User: A lone arginine supplies the only positively charged side chain in a largely hydrophobic site on the target, a glutaredoxin domain-containing protein from Bacillales. The binder is a nanobody.

Target: MQKVTLYTQPQCPPCEIVKRFFKANDIQFNEINIKEDLSSQEYMIKTLESYSTPTVLINDQDVVRGYNLEALAEKLNISCD

Starting nanobody: EVQLLESGGGLVQPGGSLRLSCAASGFPFKLYAMSWVRQAPGKGPEWVSGIHTFGDTTYYADSVKGRFTISRDNSKNTLYLQMNSLRAEDTAVYYCARQSTYRFGSSFDYRGQGTLVTVSS

This is the structural model for those sequences.
């Protein structure tokens, strides 16, 4: 079972697209709103070295920074015809 | 290699209609937002319309709102532009373009060779 964490913020259209993508492909994920959780914002910036949302952390290891559905599909093994 | 192939252009009278198609291959089409861009003779490129990955969210330049309809069929890797109520100022080469980001406009990483639409009496 993989662990997926999605970092978001309010008024983030690409964040909504990523959430739709996850739901459509039955990917379970935890959403963290970085404007409501400043410790998580700091972690995203300083540890994950990501400066924008969306940011996706997979298995506490792989980071997809920014809007990139192809990278997400690849790292989550989602089939694309 | 990414390939985008437009078709459906031609000569049409003002007030007429055309439907453009764009066949996509070499990339996972359903994961990319797509646009139509046009370039009139002697002018720079103009963004016309865009569509998000799922196909239910669409955007239009003010000059074409209400007349043009963008759509996509992800099962056929095809992008469409239905053009109604055509005017002389719609005369241009129309290009299918893959968006490089979620934002629509001039941020494209690939486009096709285009299909010519001529609106003339």
């Amino acid at each position: 079972m993989q662990k997926v964490t999605l970092y978001t913020q309010p008024q983030c259209p690409p964040c909504e697209i990523v959430k739709r993508f996850f739901k459509a492909n039955d990917i379970q994920f935890n959403e963290i709103n970085i404007k409501e959780d400043l410790s998580s914002q700091e972690y995203m910036i300083k540890t994950l070295e990501s400066y924008s949302t969306p940011t996706v952390l997979i298995n506490d290891q792989d980071v997809v920074r920014g809007y990139n559905l192809e990278a997400l599909a690849e790292k989550l093994n989602i089939s694309c015809d | 290699e990414v390939q985008l192939l437009e078709s459906g252009g031609g000569l049409v009278q003002p007030g007429g209609s055309l439907r453009l198609s764009c066949a996509a291959s070499g990339f996972p089409f359903k994961l990319y937002a797509m646009s139509w861009v046009r370039q009139a003779p002697g002018k720079g490129p103009e963004w016309v319309s865009g569509i998000h990955t799922f196909g239910d969210t669409t955007y239009y330049a003010d000059s074409v709102k209400g007349r043009f309809t963008i759509s996509r069929d992800n099962s056929k890797n095809t992008l469409y532009l239905q053009m109604n109520s055509l005017r002389a100022e719609d005369t241009a080469v129309y290009y299918c373009a893959r968006q490089s980001t979620y934002r629509f406009g001039s941020s494209f990483d690939y486009r096709g060779q285009g299909t010519l639409v001529t609106v003339s009496s």

How should I read the comparisons?

Advisor: The structures and every shift in binding are computationally predicted, not measured. Each round makes one or more swaps in the template, meaning the best design so far, and is judged against it. Numbering is sequential along each chain, without an antibody scheme, so that arginine is the target's R20.

User: Round 1 is F54S in the nanobody's CDR2 loop, where the phenylalanine rests against the target's R20 and F21. What happens?

Advisor: The calculation disfavors it. The variant cannot be placed reliably on the target, so its contacts are unknown. Serine probably offers too little surface to replace the ring.

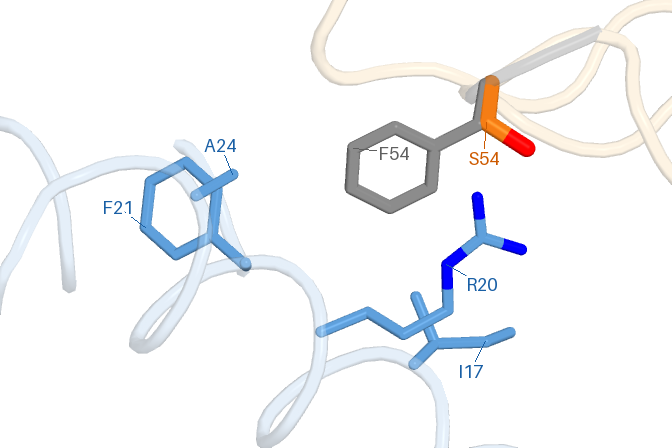
F54S is overlaid on the earlier pose, with the old side chain gray, the new one orange and target residues I17, R20, F21 and A24 blue. Only one of the repeated predictions is pictured each time, with dashes for its possible hydrogen bonds; the text goes by what most predictions agree on, which may be fewer bonds.

User: Round 2 is P28E in CDR1. The proline lies against the target's E70 and C80.

Advisor: This comes out behind in the prediction, again without a dependable pose. Glutamate may be repelled by E70, and the loop may miss proline's stiffness.

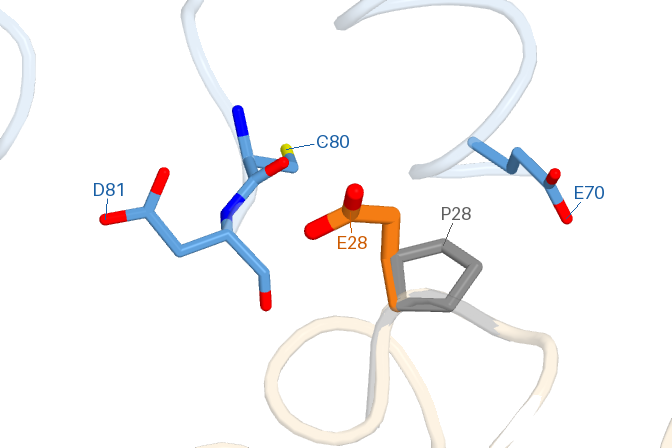
P28E is overlaid on the earlier pose near target residues E70, C80 and D81.

User: Round 3 pairs K30R with L31D in CDR1. K30 touches the target's C80, while L31 sits among its F21, L69, E70 and C80.

Advisor: The pair is predicted to bind more weakly, and its placement is uncertain. An acid seems poorly suited to a greasy patch beside E70, though the two swaps cannot be separated. The start remains the template.

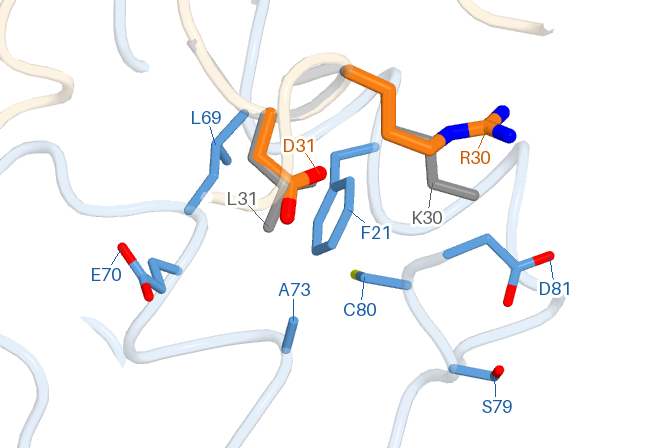
K30R and L31D are overlaid on the earlier pose, with target residues including F21, L69, E70 and C80.

User: Round 4 is T53V in CDR2, where threonine only grazes the target's I17, Y67 and L69.

Advisor: The swap is favored by the calculation and enters the template. Valine settles against L69. It resembles threonine in shape but has a methyl in place of the hydroxyl, which likely suits these nonpolar neighbors.

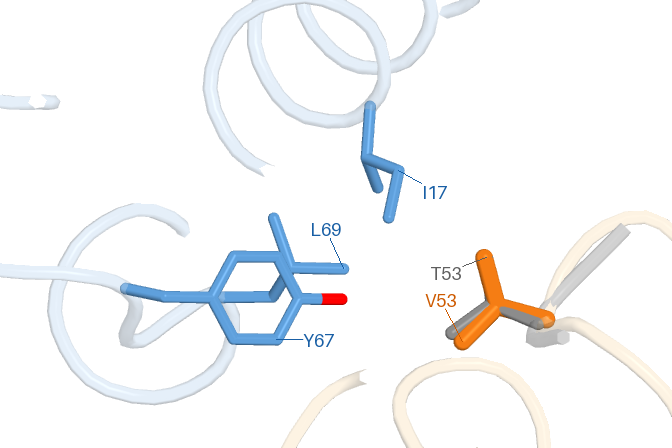
T53V is shown with target residues I17, Y67 and L69.

User: Round 5 is T57D, also in CDR2. This threonine has no lasting contact with the target.

Advisor: It comes out ahead in the prediction and is carried forward. Aspartate makes no steady contact either, so contacts do not explain the gain. Longer-range attraction to the target's R20 is one possibility.

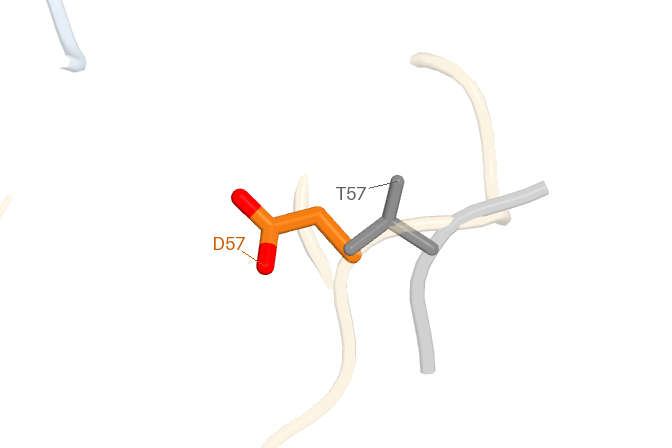
T57D is shown with no target residue close enough to draw.

User: Round 6 combines T101G and R103S in CDR3. Neither original residue steadily touches the target.

Advisor: Together they are predicted to bind more tightly, and both join the template. G101 brushes the target's Y67, while S103 stays out of contact. Smaller side chains might let the loop settle more easily, but neither swap can take the credit alone.

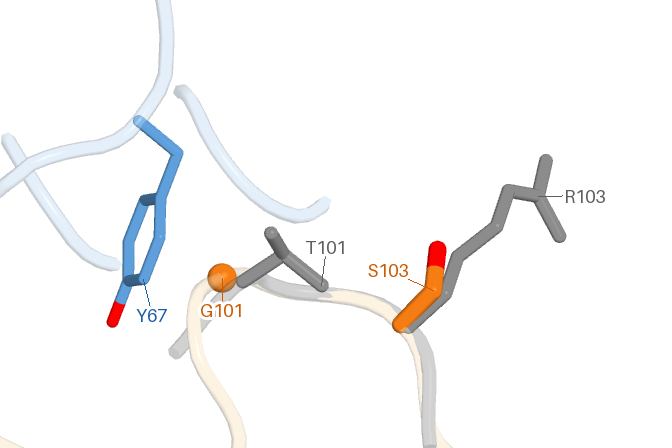
T101G and R103S appear with target residue Y67.

User: Round 7 is H52N in CDR2, where histidine leans on the target's I17.

Advisor: The calculation strongly disfavors it. Asparagine only skims I17 and R20, and the nanobody's F54 picks up contact with I17. That apparently cannot make up for the histidine ring.

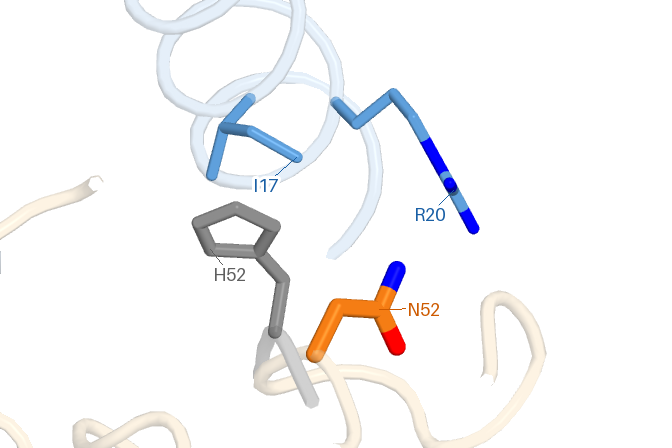
H52N appears with target residues I17 and R20.

User: Round 8, H52V, replaces the same histidine beside I17 with a hydrophobic residue. How does that fare?

Advisor: It falls far behind in the prediction. Valine keeps no steady hold on the target, suggesting that the position needs histidine's reach or flat shape more than greasiness.

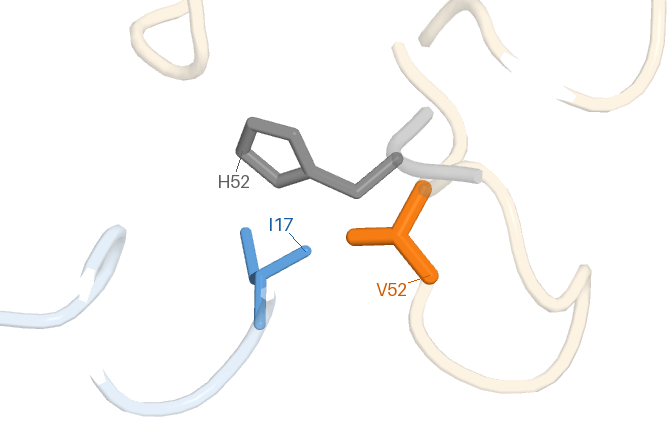
H52V is shown with target residue I17.

User: Round 9 brings S100K and S103G to CDR3. Neither serine has a stable target contact.

Advisor: Predicted binding is much weaker. The new residues make no stable contact either, leaving the loss unexplained. Added charge or flexibility could alter the loop's shape.

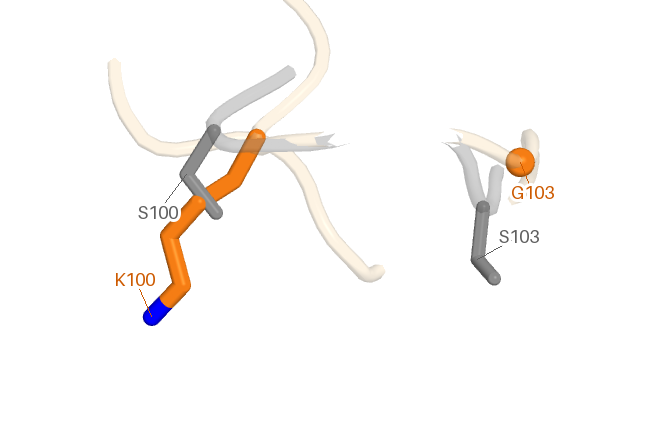
S100K and S103G are shown with no target residue near enough to draw.

User: Round 10 combines D56T in CDR2 with Y102T in CDR3. In the template, D56 forms a salt bridge with the target's R20, and Y102 spreads over its P13, P14, I17 and Y67.

Advisor: The combination is heavily disfavored by the calculation. T56 hardly reaches R20, and T102 keeps only P14 and Y67. Elsewhere in the nanobody, D57 takes up the bridge to R20, F54 meets I17, and Y32 stops pressing against the target's E70. Either swap, or both, could account for the loss.

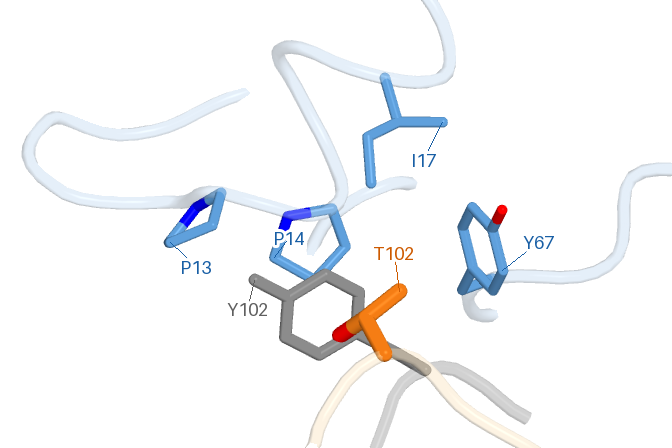
Y102T is shown with target residues P13, P14, I17 and Y67.

User: Round 11 is D56A with G101A, changing the partner of the target's R20 and the glycine that brushes its Y67.

Advisor: This variant comes out far behind in the prediction. Neither alanine holds a contact, and the pose shifts. The nanobody's D57 bridges to R20, but its Y32 and Y102 lose their packing against E70 and Y67, respectively. The missing charge or the added methyl might drive that rearrangement.

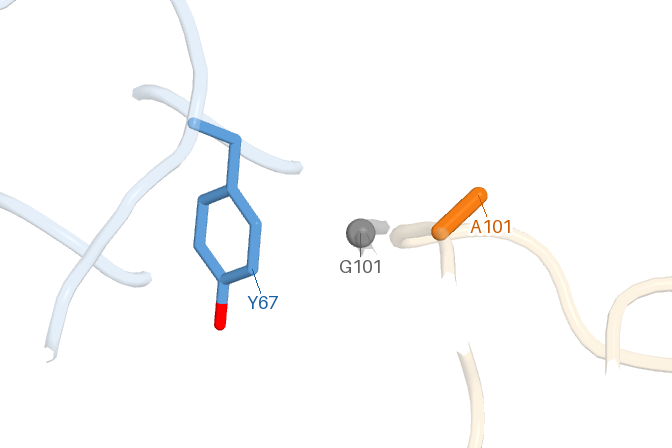
G101A appears with target residue Y67.

User: Round 12 pairs H52N with S107G. The histidine rests on the target's I17, and the CDR3 serine has no steady partner on the target.

Advisor: The pair is predicted to bind much more weakly. N52 just grazes R20, G107 stays out of contact, and F54 again meets I17. Since H52N is costly alone, it probably explains much of this.

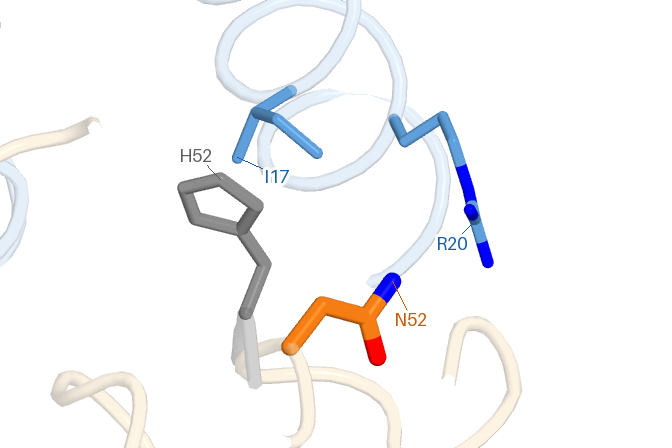
H52N is drawn with target residues I17 and R20.

User: Round 13 joins H52N to G101H, replacing the histidine on the target's I17 and the glycine near its Y67.

Advisor: The calculation disfavors this by a wide margin. N52 touches R20 lightly, F54 gains I17, and H101 finds no lasting partner. A histidine in CDR3 does not seem to compensate for the one removed from CDR2.

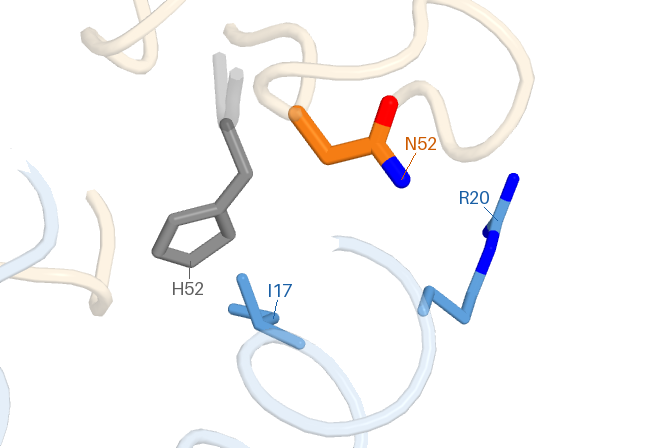
H52N is shown beside target residues I17 and R20.

User: Round 14 is Q99D, near the start of CDR3. The glutamine makes no sustained target contact.

Advisor: It lands far behind the template in the prediction. Aspartate makes none either, so the contacts offer no explanation. Glutamine may help support the loop from within.

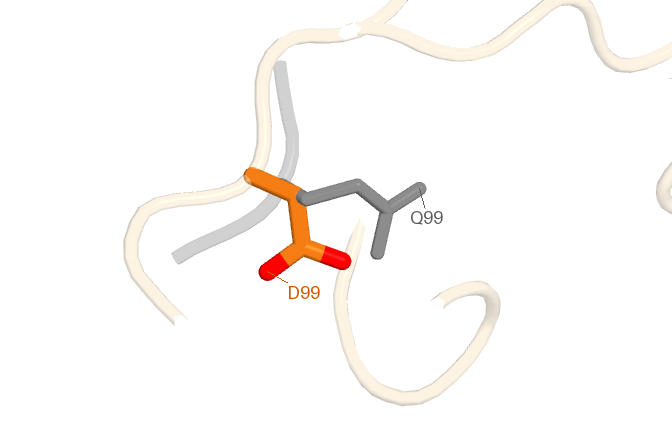
Q99D appears with no target residue close enough to draw.

User: Round 15 is D56P alone, at the salt bridge to the target's R20.

Advisor: Much weaker binding is predicted. Proline does not engage the target, and although the nanobody's D57 bridges to R20, its H52 loses I17. Proline may distort CDR2. D57 steps in for all three variants lacking D56 without rescuing any, which suggests that the position of the bridge matters.

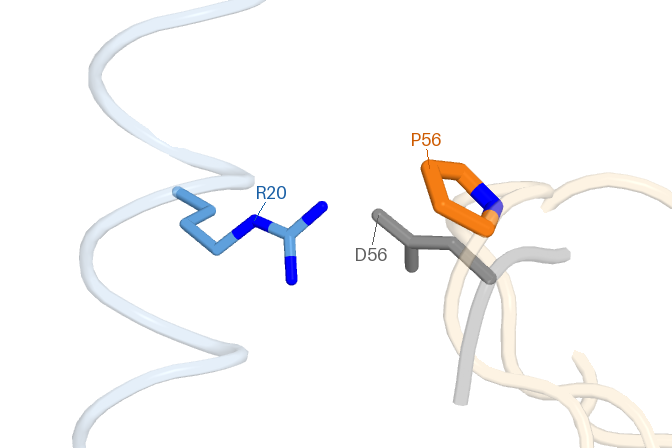
D56P is shown with target residue R20.

User: Round 16 is F54Y, adding a hydroxyl to the ring that lies against the target's R20 and F21.

Advisor: The swap is strongly disfavored by the calculation. Tyrosine stays against R20 but trades packing with F21 for a hydrogen bond to that residue's backbone. Taken with the serine result, this suggests that a nonpolar ring fits best, and that a new hydrogen bond need not repay lost packing.

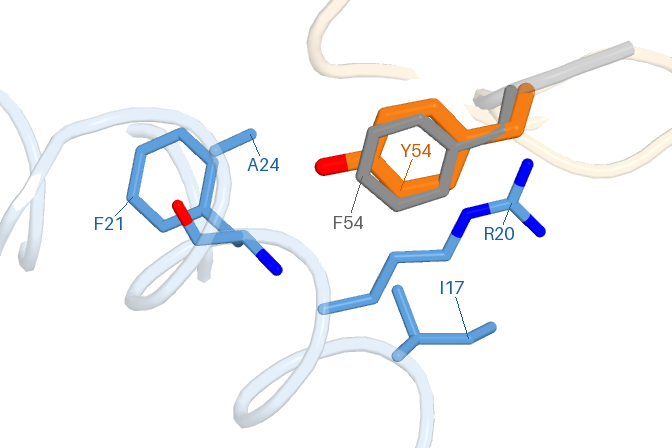
F54Y appears with target residues I17, R20, F21 and A24.

User: Round 17 is L31K, at the CDR1 leucine nestled among the target's F21, L69, E70 and C80.

Advisor: Lysine comes out far behind in the prediction, and no trustworthy pose emerges. Although E70 offers an opposite charge, this spot probably needs a hydrophobic side chain, which also fits the result for the pair containing L31D.

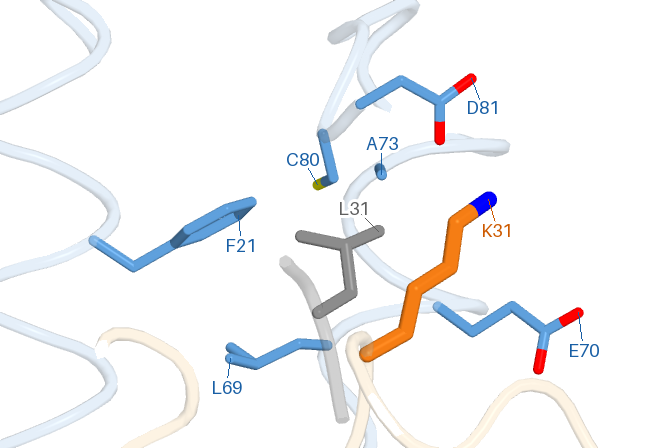
L31K is overlaid on the earlier pose, with target residues including F21, L69, E70 and C80.

User: Round 18 is Y102H. The tyrosine covers the target's P13, P14, I17 and Y67.

Advisor: The variant is predicted to bind far more weakly. Histidine retains P14 and Y67 but loses P13 and I17, just as threonine does. Spanning the whole patch seems to take a larger ring.

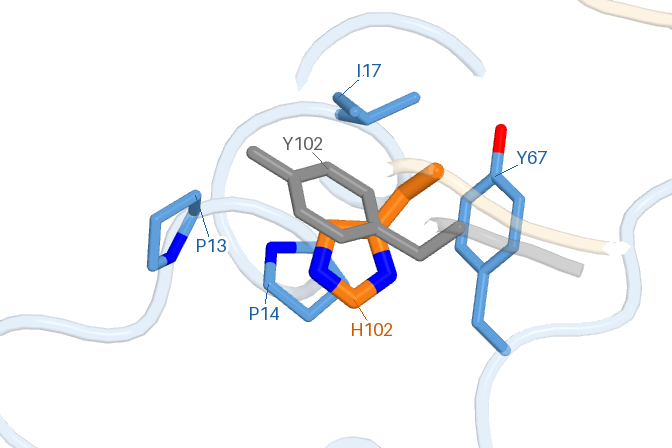
Y102H is drawn with target residues P13, P14, I17 and Y67.

User: Round 19 is A33I in CDR1, where alanine has no regular contact with the target.

Advisor: The calculation sharply disfavors it. Isoleucine reaches the target's Y67, but the nanobody's Y102 loses I17. The extra bulk may nudge that tyrosine out of place.

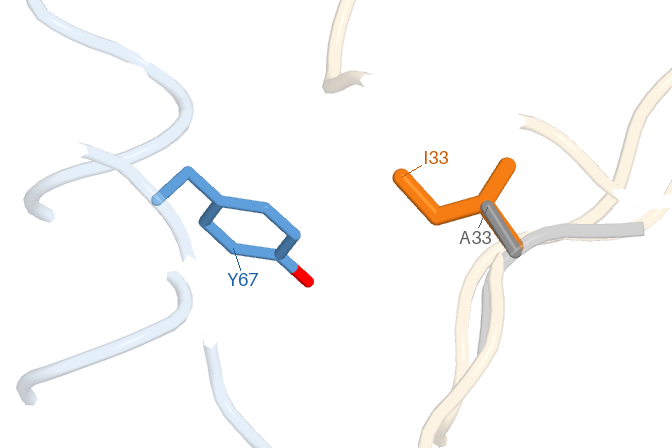
A33I is shown with target residue Y67.

User: Which design is best overall?

Advisor: It is the template from round 6, carrying T53V, T57D, T101G and R103S, and it is predicted to bind much more tightly than the start. Its interface is modelled with confidence.

Final nanobody: EVQLLESGGGLVQPGGSLRLSCAASGFPFKLYAMSWVRQAPGKGPEWVSGIHVFGDDTYYADSVKGRFTISRDNSKNTLYLQMNSLRAEDTAVYYCARQSGYSFGSSFDYRGQGTLVTVSS

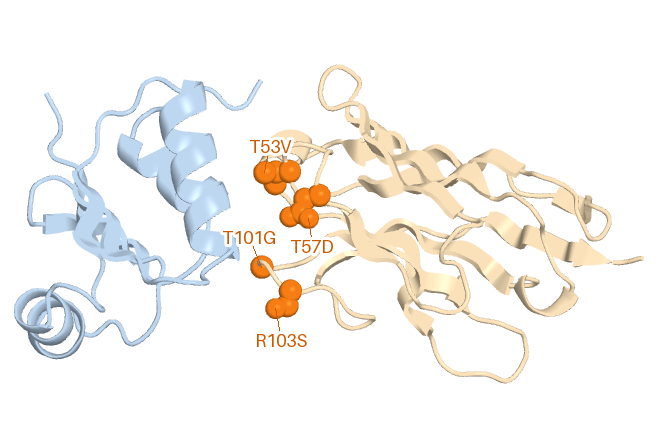
The whole final complex shows the target in pale blue and the nanobody in pale orange, with side chains that differ from the start as orange spheres.

User: So what does this target want from a binder?

Advisor: The predictions favor close nonpolar packing with a few well-placed polar links. In CDR1, that means P28 against the target's E70 and C80, and a hydrophobic L31 against its F21 and L69. The nanobody's Y32 hydrogen-bonds to E70 and its K30 touches C80, though neither is varied alone.

In CDR2, they favor histidine at 52 for the target's I17, valine at 53 for L69, phenylalanine at 54 for R20 and F21, and aspartate at 56 for the salt bridge to R20. A second aspartate at 57 helps without steady contact. In CDR3, they favor a broad tyrosine ring at 102 across the target's P13, P14, I17 and Y67, flanked by the small pair G101 and S103.

The predictions argue against an acid at nanobody position 28, charge at 31, bulk at 33, smaller side chains at 52 or 102, a hydroxyl at 54 and removal of the acid at 56. They also call for care around 99 and 100, where variants fall far behind even though those residues have no steady contact with the target.